# Side-chain chemistry at a minibinder interface with a fibronectin type III domain-containing protein

A site that mixes nonpolar and charged groups poses a double problem: a binder must cover the greasy side chains without leaving nearby charges poorly matched. The site studied here, formed mostly by helices and loops, belongs to a fibronectin type III domain-containing protein from Sporolactobacillus shoreicorticis. All structures and binding effects described were computed, and none was measured.

Target sequence: MAIIDTVLTHIDDRMSENDHLYGHLSIRNDELQRLKDFLGSFSVPGKATVTVTAGDGVLHATAVLPEDDGGNPITAVKFFIKKASDGNWPTEPATTQTPTDLTYDFTGLTNGTEYSTAVVVVNEVGDSGMSDSAHGTPTAPAG

Starting 72-residue minibinder: SNESLKKLIRFVKNIARIMKRVLDSEASKKIDKILKKAVKKLKKAEEFDDDVLDIAVESLEKMLAIYEESQQ

Backbone model:
């Protein structure tokens, strides 16, 4: 559960407790409702983009953060990879990095096999939609 | 847990930063004073519980009041 969900749940609990008390707490619930509405105005980030370049057994990925952070700072970038022939993305990323670390090398790949890569960016509300796929085929050195 | 407390502190800091993006210097200083006090109290906590959540919520409400006043 994201921390914002925990905070929002706590606000709801306090408001419910206050509803059982006589009217002198109605001002407090008005203040809590305004905070709840403010926090609830945030959304997940927009989609990032990713590009890749191929190397020997590796794909060098570069993410570009979206212009729209959803009204809340981006806190993480998740890098995903699958074989292009696979239908589903894995549930877990290969790595989760801070938004200042926008490159990642997918190593240990099979030369000649096409892979699909994608990124997801995260803010306190949650995960963005997955980026458009970037495809690459690792290639052994000539010779 | 200690990890949840770190996440809560980061959350409060991030909300303060979002508010300050559209505030003048005077309002931003007021937000910073509230934030400093909140972080100090949260770092003293031994457990992640309703008491630390109350501290965070109260601090965010004070910051929001400054934010809303500045937007009028």
């Amino acid at each position: 559960m994201a921390i914002i969900d925990t905070v929002l749940t706590h606000i709801d609990d306090r408001m419910s407790e206050n509803d059982h008390l006589y009217g002198h707490l109605s001002i407090r619930n008005d203040e809590l409702q305004r905070l709840k509405d403010f926090l609830g105005s945030f959304s997940v980030p927009g989609k990032a983009t990713v590009t890749v370049t191929a190397g020997d057994g590796v794909l060098h990925a570069t993410a570009v953060l979206p212009e729209d952070d959803g009204g809340n700072p981006i806190t993480a970038v998740k890098f995903f990879i699958k074989k292009a022939s696979d239908g589903n993305w894995p549930t877990e990323p290969a790595t989760t990095q801070t938004p200042t670390d926008l490159t990642y090398d997918f190593t240990g790949l099979t030369n000649g096999t096409e892979y699909s890569t994608a990124v997801v960016v995260v803010n306190e509300v949650g995960d963005s939609g997955m980026s458009d796929s970037a495809h690459g085929t690792p290639t052994a050195p000539a010779g | 847990s200690n990890e949840s407390l770190k996440k809560l502190i980061r959350f409060v800091k991030n909300i303060a930063r979002i508010m300050k993006r559209v505030l003048d210097s005077e309002a931003s200083k007021k937000i910073d004073k509230i934030l400093k006090k909140a972080v100090k109290k949260l770092k003293k906590a031994e457990e992640f519980d309703d008491d630390v959540l109350d501290i965070a919520v109260e601090s965010l409400e004070k910051m929001l009041a400054i934010y809303e006043e500045s937007q009028q």

The binder met the target mainly through helices 1 and 3. Each trial made one or more swaps in the parent sequence, meaning the best design up to that point.

## Helix 1 and the surface beneath it

Trial 1 made the swap F11->V, replacing a binder ring that lay against the target's I3, I4, V7, L39 and E124. When the swap was modeled, the complex was destabilized, and the parent sequence was kept. The variant had no reliable binding pose. Valine was probably too short to span this largely nonpolar patch.

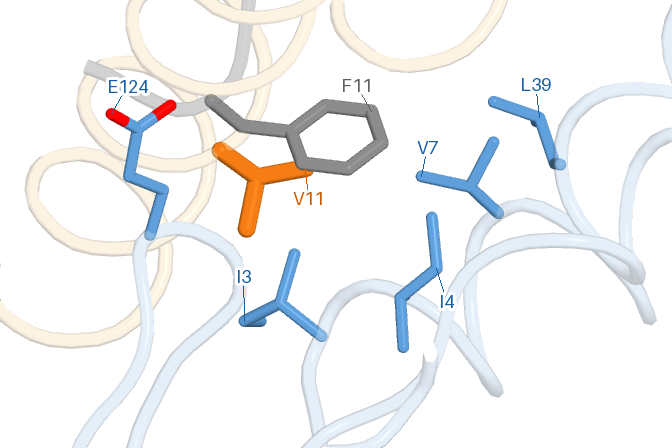
F11->V beside target I3, I4, V7, L39 and E124, with the old side chain gray, the new one orange and target residues blue. These views use one predicted model apiece and draw its polar contacts as dashes; the discussion ignores those that don't recur across predictions.

Trial 2 paired L8->I with I18->A. The binder's L8 had touched target I3, and its I18 had rested on target F42, N72 and P73. The sequence containing both swaps was predicted to bind far more tightly and became the parent sequence. I8 still met I3, while A18 touched N72. A smaller side chain may have let helix 1 settle against the target loop, although neither swap was tested alone.

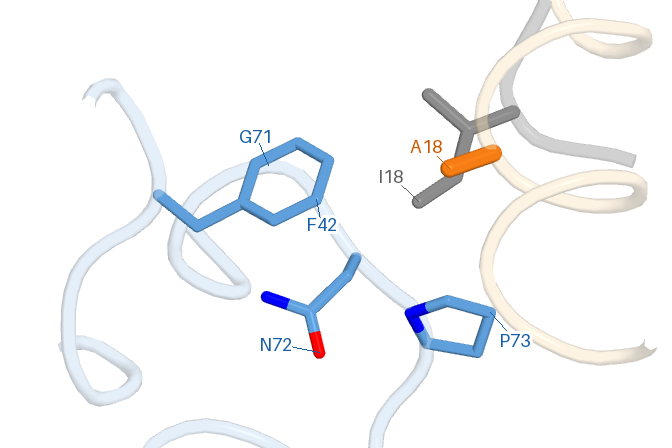
I18->A with target F42, G71, N72 and P73.

In trial 3, R21->E reversed the charge of a binder residue that formed a salt bridge with target D69. Binding was expected to decrease sharply relative to the parent sequence, and the swap was dropped. No dependable pose emerged. The likely cause was that two carboxylates would repel where opposite charges had attracted.

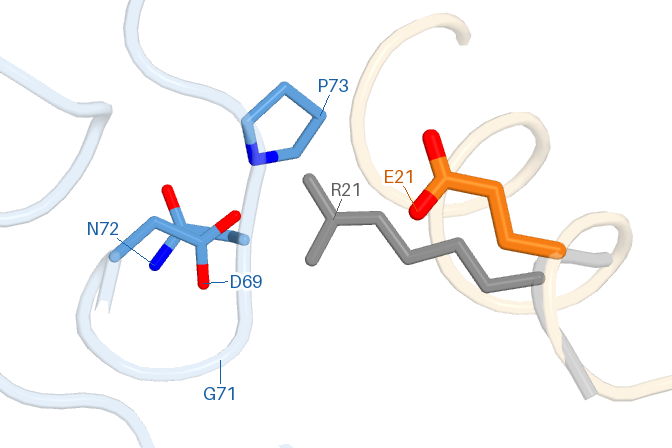
R21->E, laid onto the earlier design's pose, with target D69, G71, N72 and P73.

## Helix 3, helix 1 and the target's helical face

Trial 4 combined I8->M, L53->R and L64->F. The original residues had contacted, respectively, target I3; target T6, V7 and H10; and target R34, L35 and F38. In predicted binding, the parent sequence held a large advantage and was retained. The variant could not be placed with confidence. Arginine may have brought charge into a partly nonpolar contact, but the other swaps could also have been responsible.

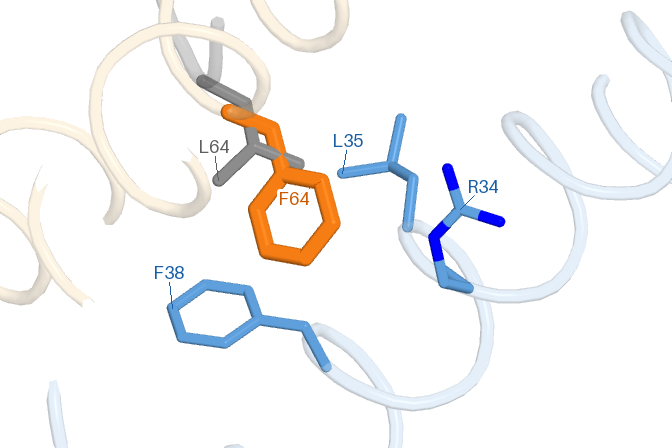
L64->F with target R34, L35 and F38.

Trial 5 tested L53->M alone, again replacing the leucine against target T6, V7 and H10. In the model, the stability of the complex was essentially unaffected, so leucine stayed. M53 made no persistent contact, and the binder's F48 lost touch with target I3. These particular contacts therefore seemed to contribute little.

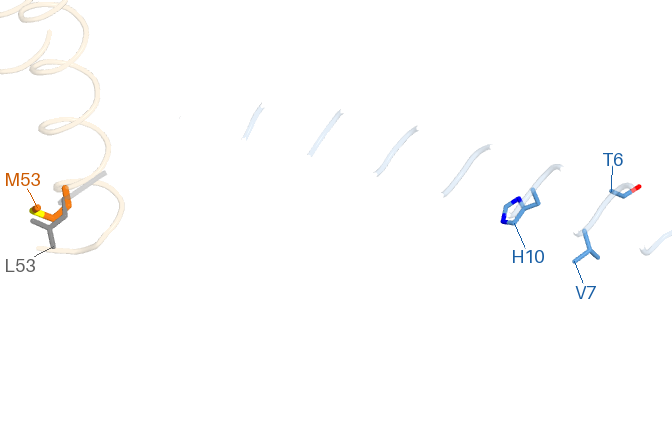
L53->M with target T6, V7 and H10.

Trial 6 introduced F11->Y, D54->H and L60->W. F11 covered the patch around target V7, D54 formed a hydrogen bond to target H10 and a salt bridge with target R14, and L60 lay against target L35. This sequence was predicted to bind far more loosely and was discarded. Its pose was uncertain. An added hydroxyl, a lost negative charge and a bulky indole were all plausible, but inseparable, causes.

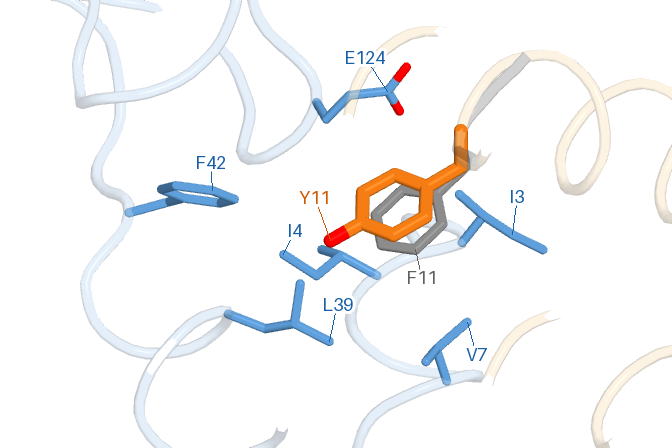
F11->Y, laid onto the earlier design's pose, with target I3, I4, V7, L39, F42 and E124.

Trial 7 made L60->Y and L64->H, replacing neighboring leucines on helix 3. Both had touched target L35, and L64 also reached target R34 and F38. Binding was expected to fall far below that of the parent sequence, which stood. No trustworthy pose was found. Either ring might have crowded target L35, and this trial alone could not distinguish them.

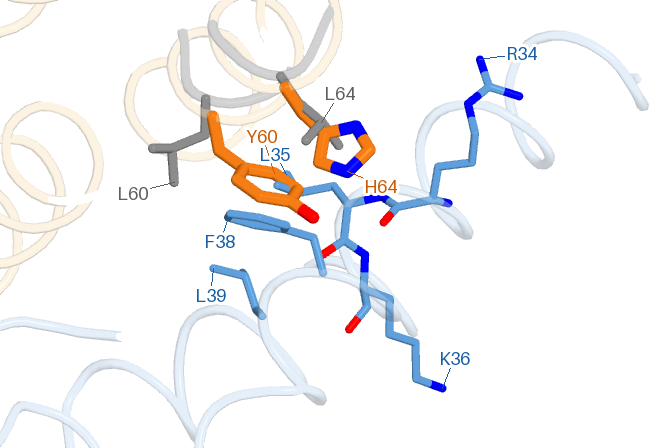
L60->Y and L64->H, laid onto the earlier design's pose, with target R34, L35, K36, F38 and L39.

Trial 8 brought together F11->M, R17->A and F48->L. Besides the nonpolar contacts of F11, these affected the contact of R17 with target P73 and those of F48, in a binder loop, with target I3 and T6. The predicted advantage lay heavily with the parent sequence, and none of the swaps was kept. The variant lacked a well-defined pose. Trimming several side chains at once may have left too little surface in contact.

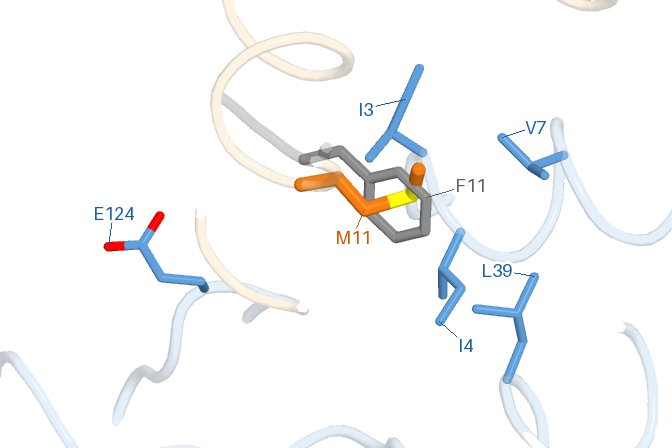
F11->M with target I3, I4, V7, L39 and E124.

Trial 9 isolated L64->H, at the position facing target R34, L35 and F38. When this swap was modeled, the complex was stabilized, and the variant became the parent sequence. Histidine kept the same neighbors. The binder's R10 and E68 gained packing against target T75 and R34, respectively, while its L53 lost target V7 and its E61 lost target L35. A small polar ring may have suited a spot bordered by both an arginine and a phenylalanine. The result also implicated L60->Y, alone or in combination, in the outcome of trial 7.

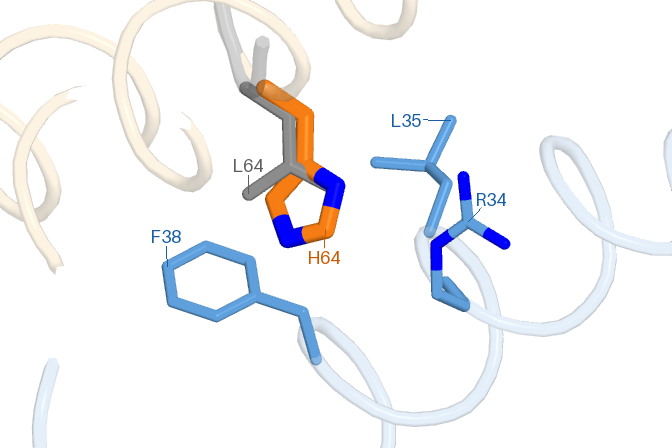
L64->H with target R34, L35 and F38.

## The flanks of the interface and the adjoining helix 3 contacts

Trial 10 paired R21->A with E61->D. R21 formed the salt bridge with target D69, while E61 paired with target R28, touched target L32 and sat near the like charge of target E31. The sequence containing both swaps was predicted to bind much more loosely and was set aside. A21 had no lasting contact, and D61 kept both charged neighbors but lost L32. The packing gained by binder R10 and E68 in trial 9 also disappeared. Loss of the D69 salt bridge was a plausible cause, consistent with trial 3, although the shorter acid may have contributed.

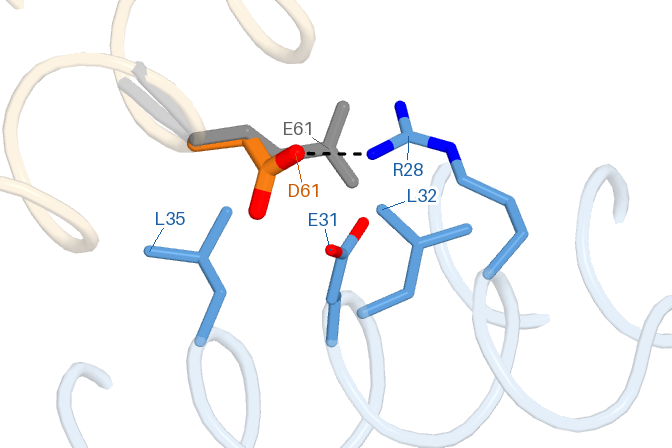
E61->D with target R28, E31, L32 and L35.

Trial 11 combined L53->Q, opposite target T6 and H10, with L60->M, opposite target L35. Binding was expected to drop steeply, leaving the parent sequence in place. The model gave no reliable arrangement for the pair. A polar amide at 53 or a more flexible chain at 60 could have loosened the packing of helix 3.

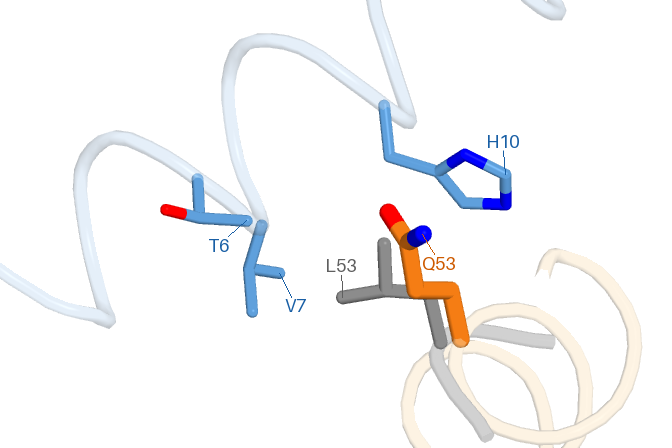
L53->Q with target T6, V7 and H10.

Trial 12 made K7->F, replacing a lysine that leaned on target I3. Against the parent sequence, predicted binding was roughly a tie, and lysine was retained. F7 touched the same isoleucine and nothing new, suggesting that the hydrocarbon part of lysine already served this contact adequately.

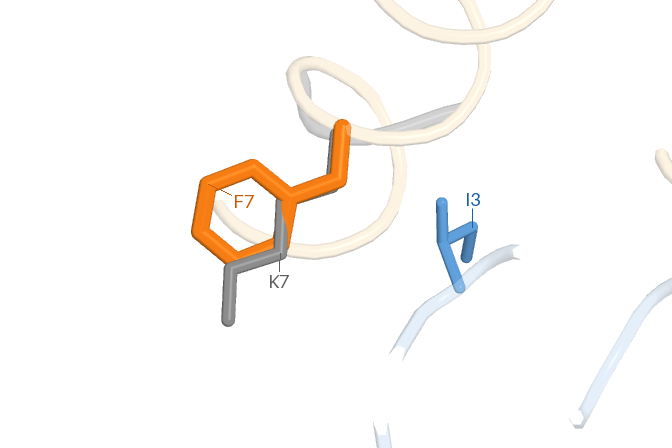
K7->F with target I3.

Trial 13 introduced S4->R, L35->A and E61->V. The binder's S4 only grazed target I3, and its own L35, on helix 2, made no regular target contact. E61 lay among target R28, E31 and L32. Modeling these swaps stabilized the complex, and all were carried forward. R4 still only brushed I3, and A35 remained uninvolved, but V61 lay against target I27, E31 and L35. The binder's L53 regained target V7, and its E58 reached target I27. Removing the repulsion with E31 and adding nonpolar packing may have outweighed the lost R28 salt bridge, though the valine was never tested alone.

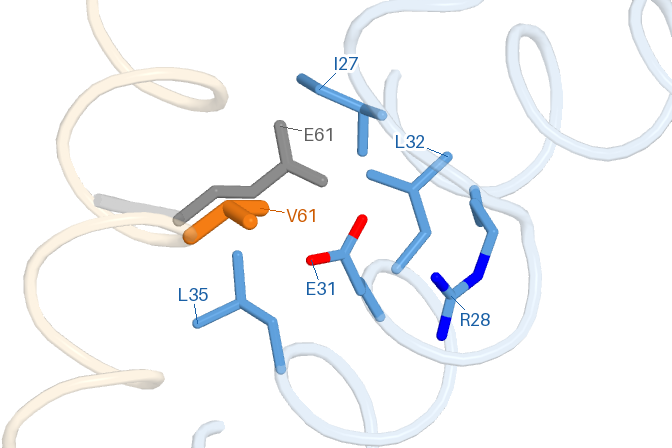
E61->V with target I27, R28, E31, L32 and L35.

Trial 14 made R17->I, where the binder's arginine rested on target P73. The resulting sequence was predicted to bind more tightly and became the parent sequence. I17 touched the same proline, so the contacts alone did not explain the gain. A compact, uncharged side chain may simply have matched the nonpolar ring better.

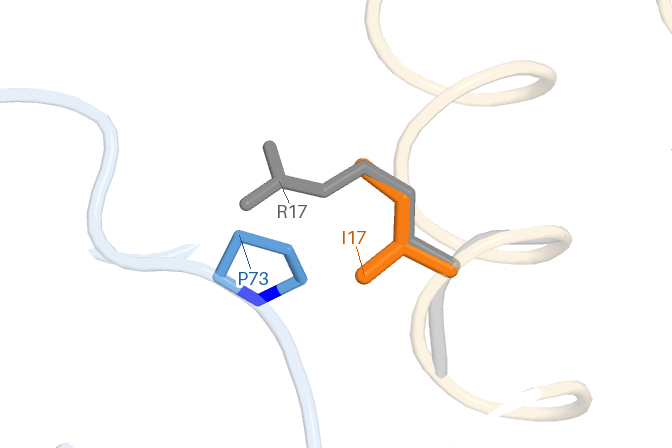
R17->I with target P73.

## The nonpolar center and the contact with target I27

Trial 15 combined F11->W, I15->T and L53->F. F11 covered the patch around target V7, I15 lay on target L39 and F42, and L53 met target T6, V7 and H10. Binding was expected to decrease greatly relative to the parent sequence, and the swaps were dropped. W11 and F53 kept their predecessors' partners, but T15 only skimmed target F38, L39, F42 and N72. The binder's F48 lost target I3 and T6, and its V61 lost target L35. Larger rings may have propped the surfaces apart, or threonine may have been too small and polar for its setting.

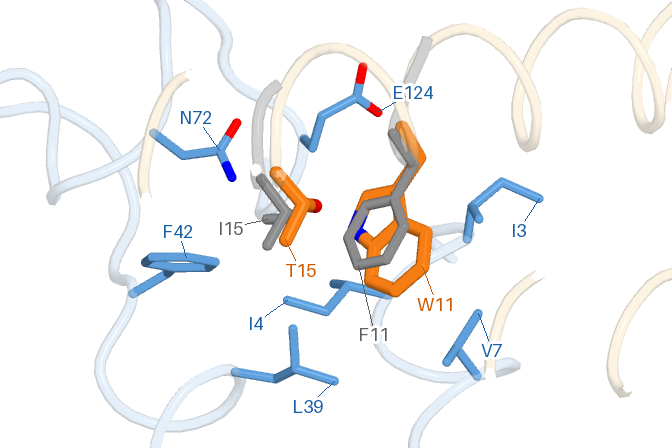
F11->W and I15->T with target I3, I4, V7, L39, F42, N72 and E124.

Trial 16 tested F11->L against the same patch of target I3, I4, V7, L39 and E124. Predicted binding came out about even, and phenylalanine stayed. L11 kept these contacts except L39. The binder's R4 and I8 gained packing on target I3 and V7, respectively, while its V61 lost target L35. Read alongside trial 1, this suggested that the position needed sufficient nonpolar reach but not necessarily an aromatic ring.

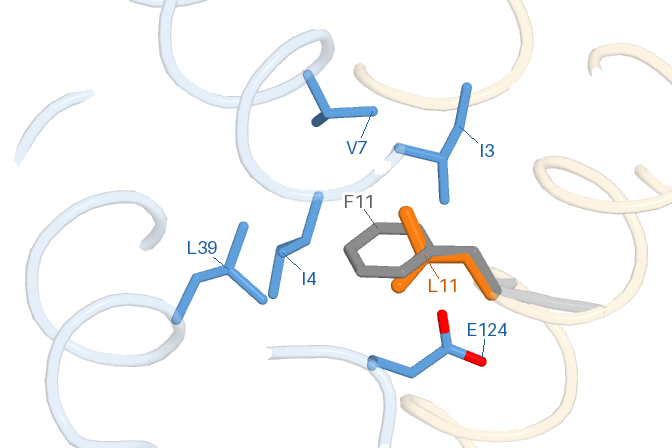
F11->L with target I3, I4, V7, L39 and E124.

Trial 17 made E58->Q, neutralizing a binder glutamate that touched target I27. When it was modeled, the complex was about as stable as before, and the parent sequence was kept. Q58 had no consistent target contact, so neither the charge nor the contact with I27 appeared important.

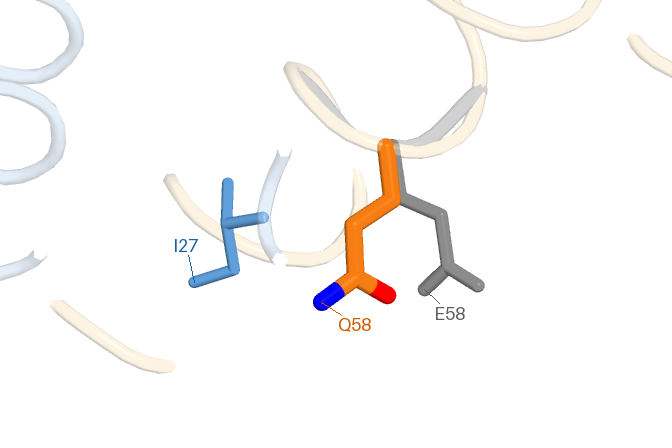
E58->Q with target I27.

## What the target wants from a binder

The best design overall came from trial 14 and carried S4->R, L8->I, R17->I, I18->A, L35->A, E61->V and L64->H. It was predicted to bind far better than the starting design, with a confidently modeled interface.

Final sequence: SNERLKKIIRFVKNIAIAMKRVLDSEASKKIDKIAKKAVKKLKKAEEFDDDVLDIAVESLVKMHAIYEESQQ

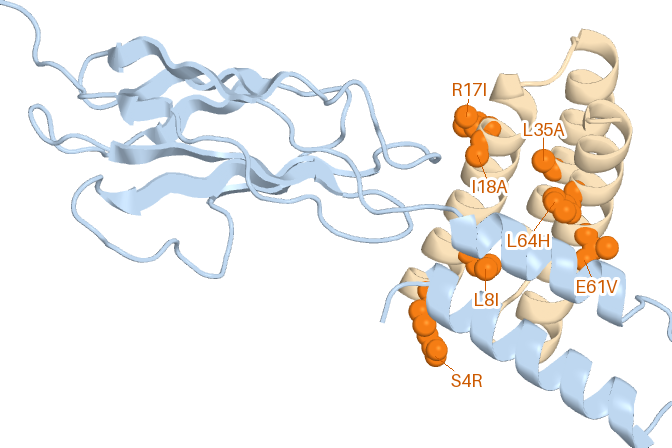
The final complex, with the target pale blue, the binder pale orange and side chains that differ from the start as orange spheres.

On binder helix 1, the predictions favored phenylalanine or leucine at 11 over the patch around target V7, isoleucine at 17 against target P73, and arginine at 21 opposite target D69. I15 remained against target L39 and F42. Alanine at 18, beside target F42 and N72, was favored together with isoleucine at 8.

On helix 3, they favored histidine at 64 and, as part of a combined change, valine at 61 beside target E31. The best design also retained L60 against target L35 and D54 against target H10 and R14, although neither was varied alone. Binder positions 7, 53 and 58 each tolerated a swap without gain.

The predictions argued most directly against valine at binder position 11 and a negative charge at 21. Less certainly, because the swaps came in groups, they disfavored large rings at 60, threonine at 15, and charged, polar or bulky side chains at 53.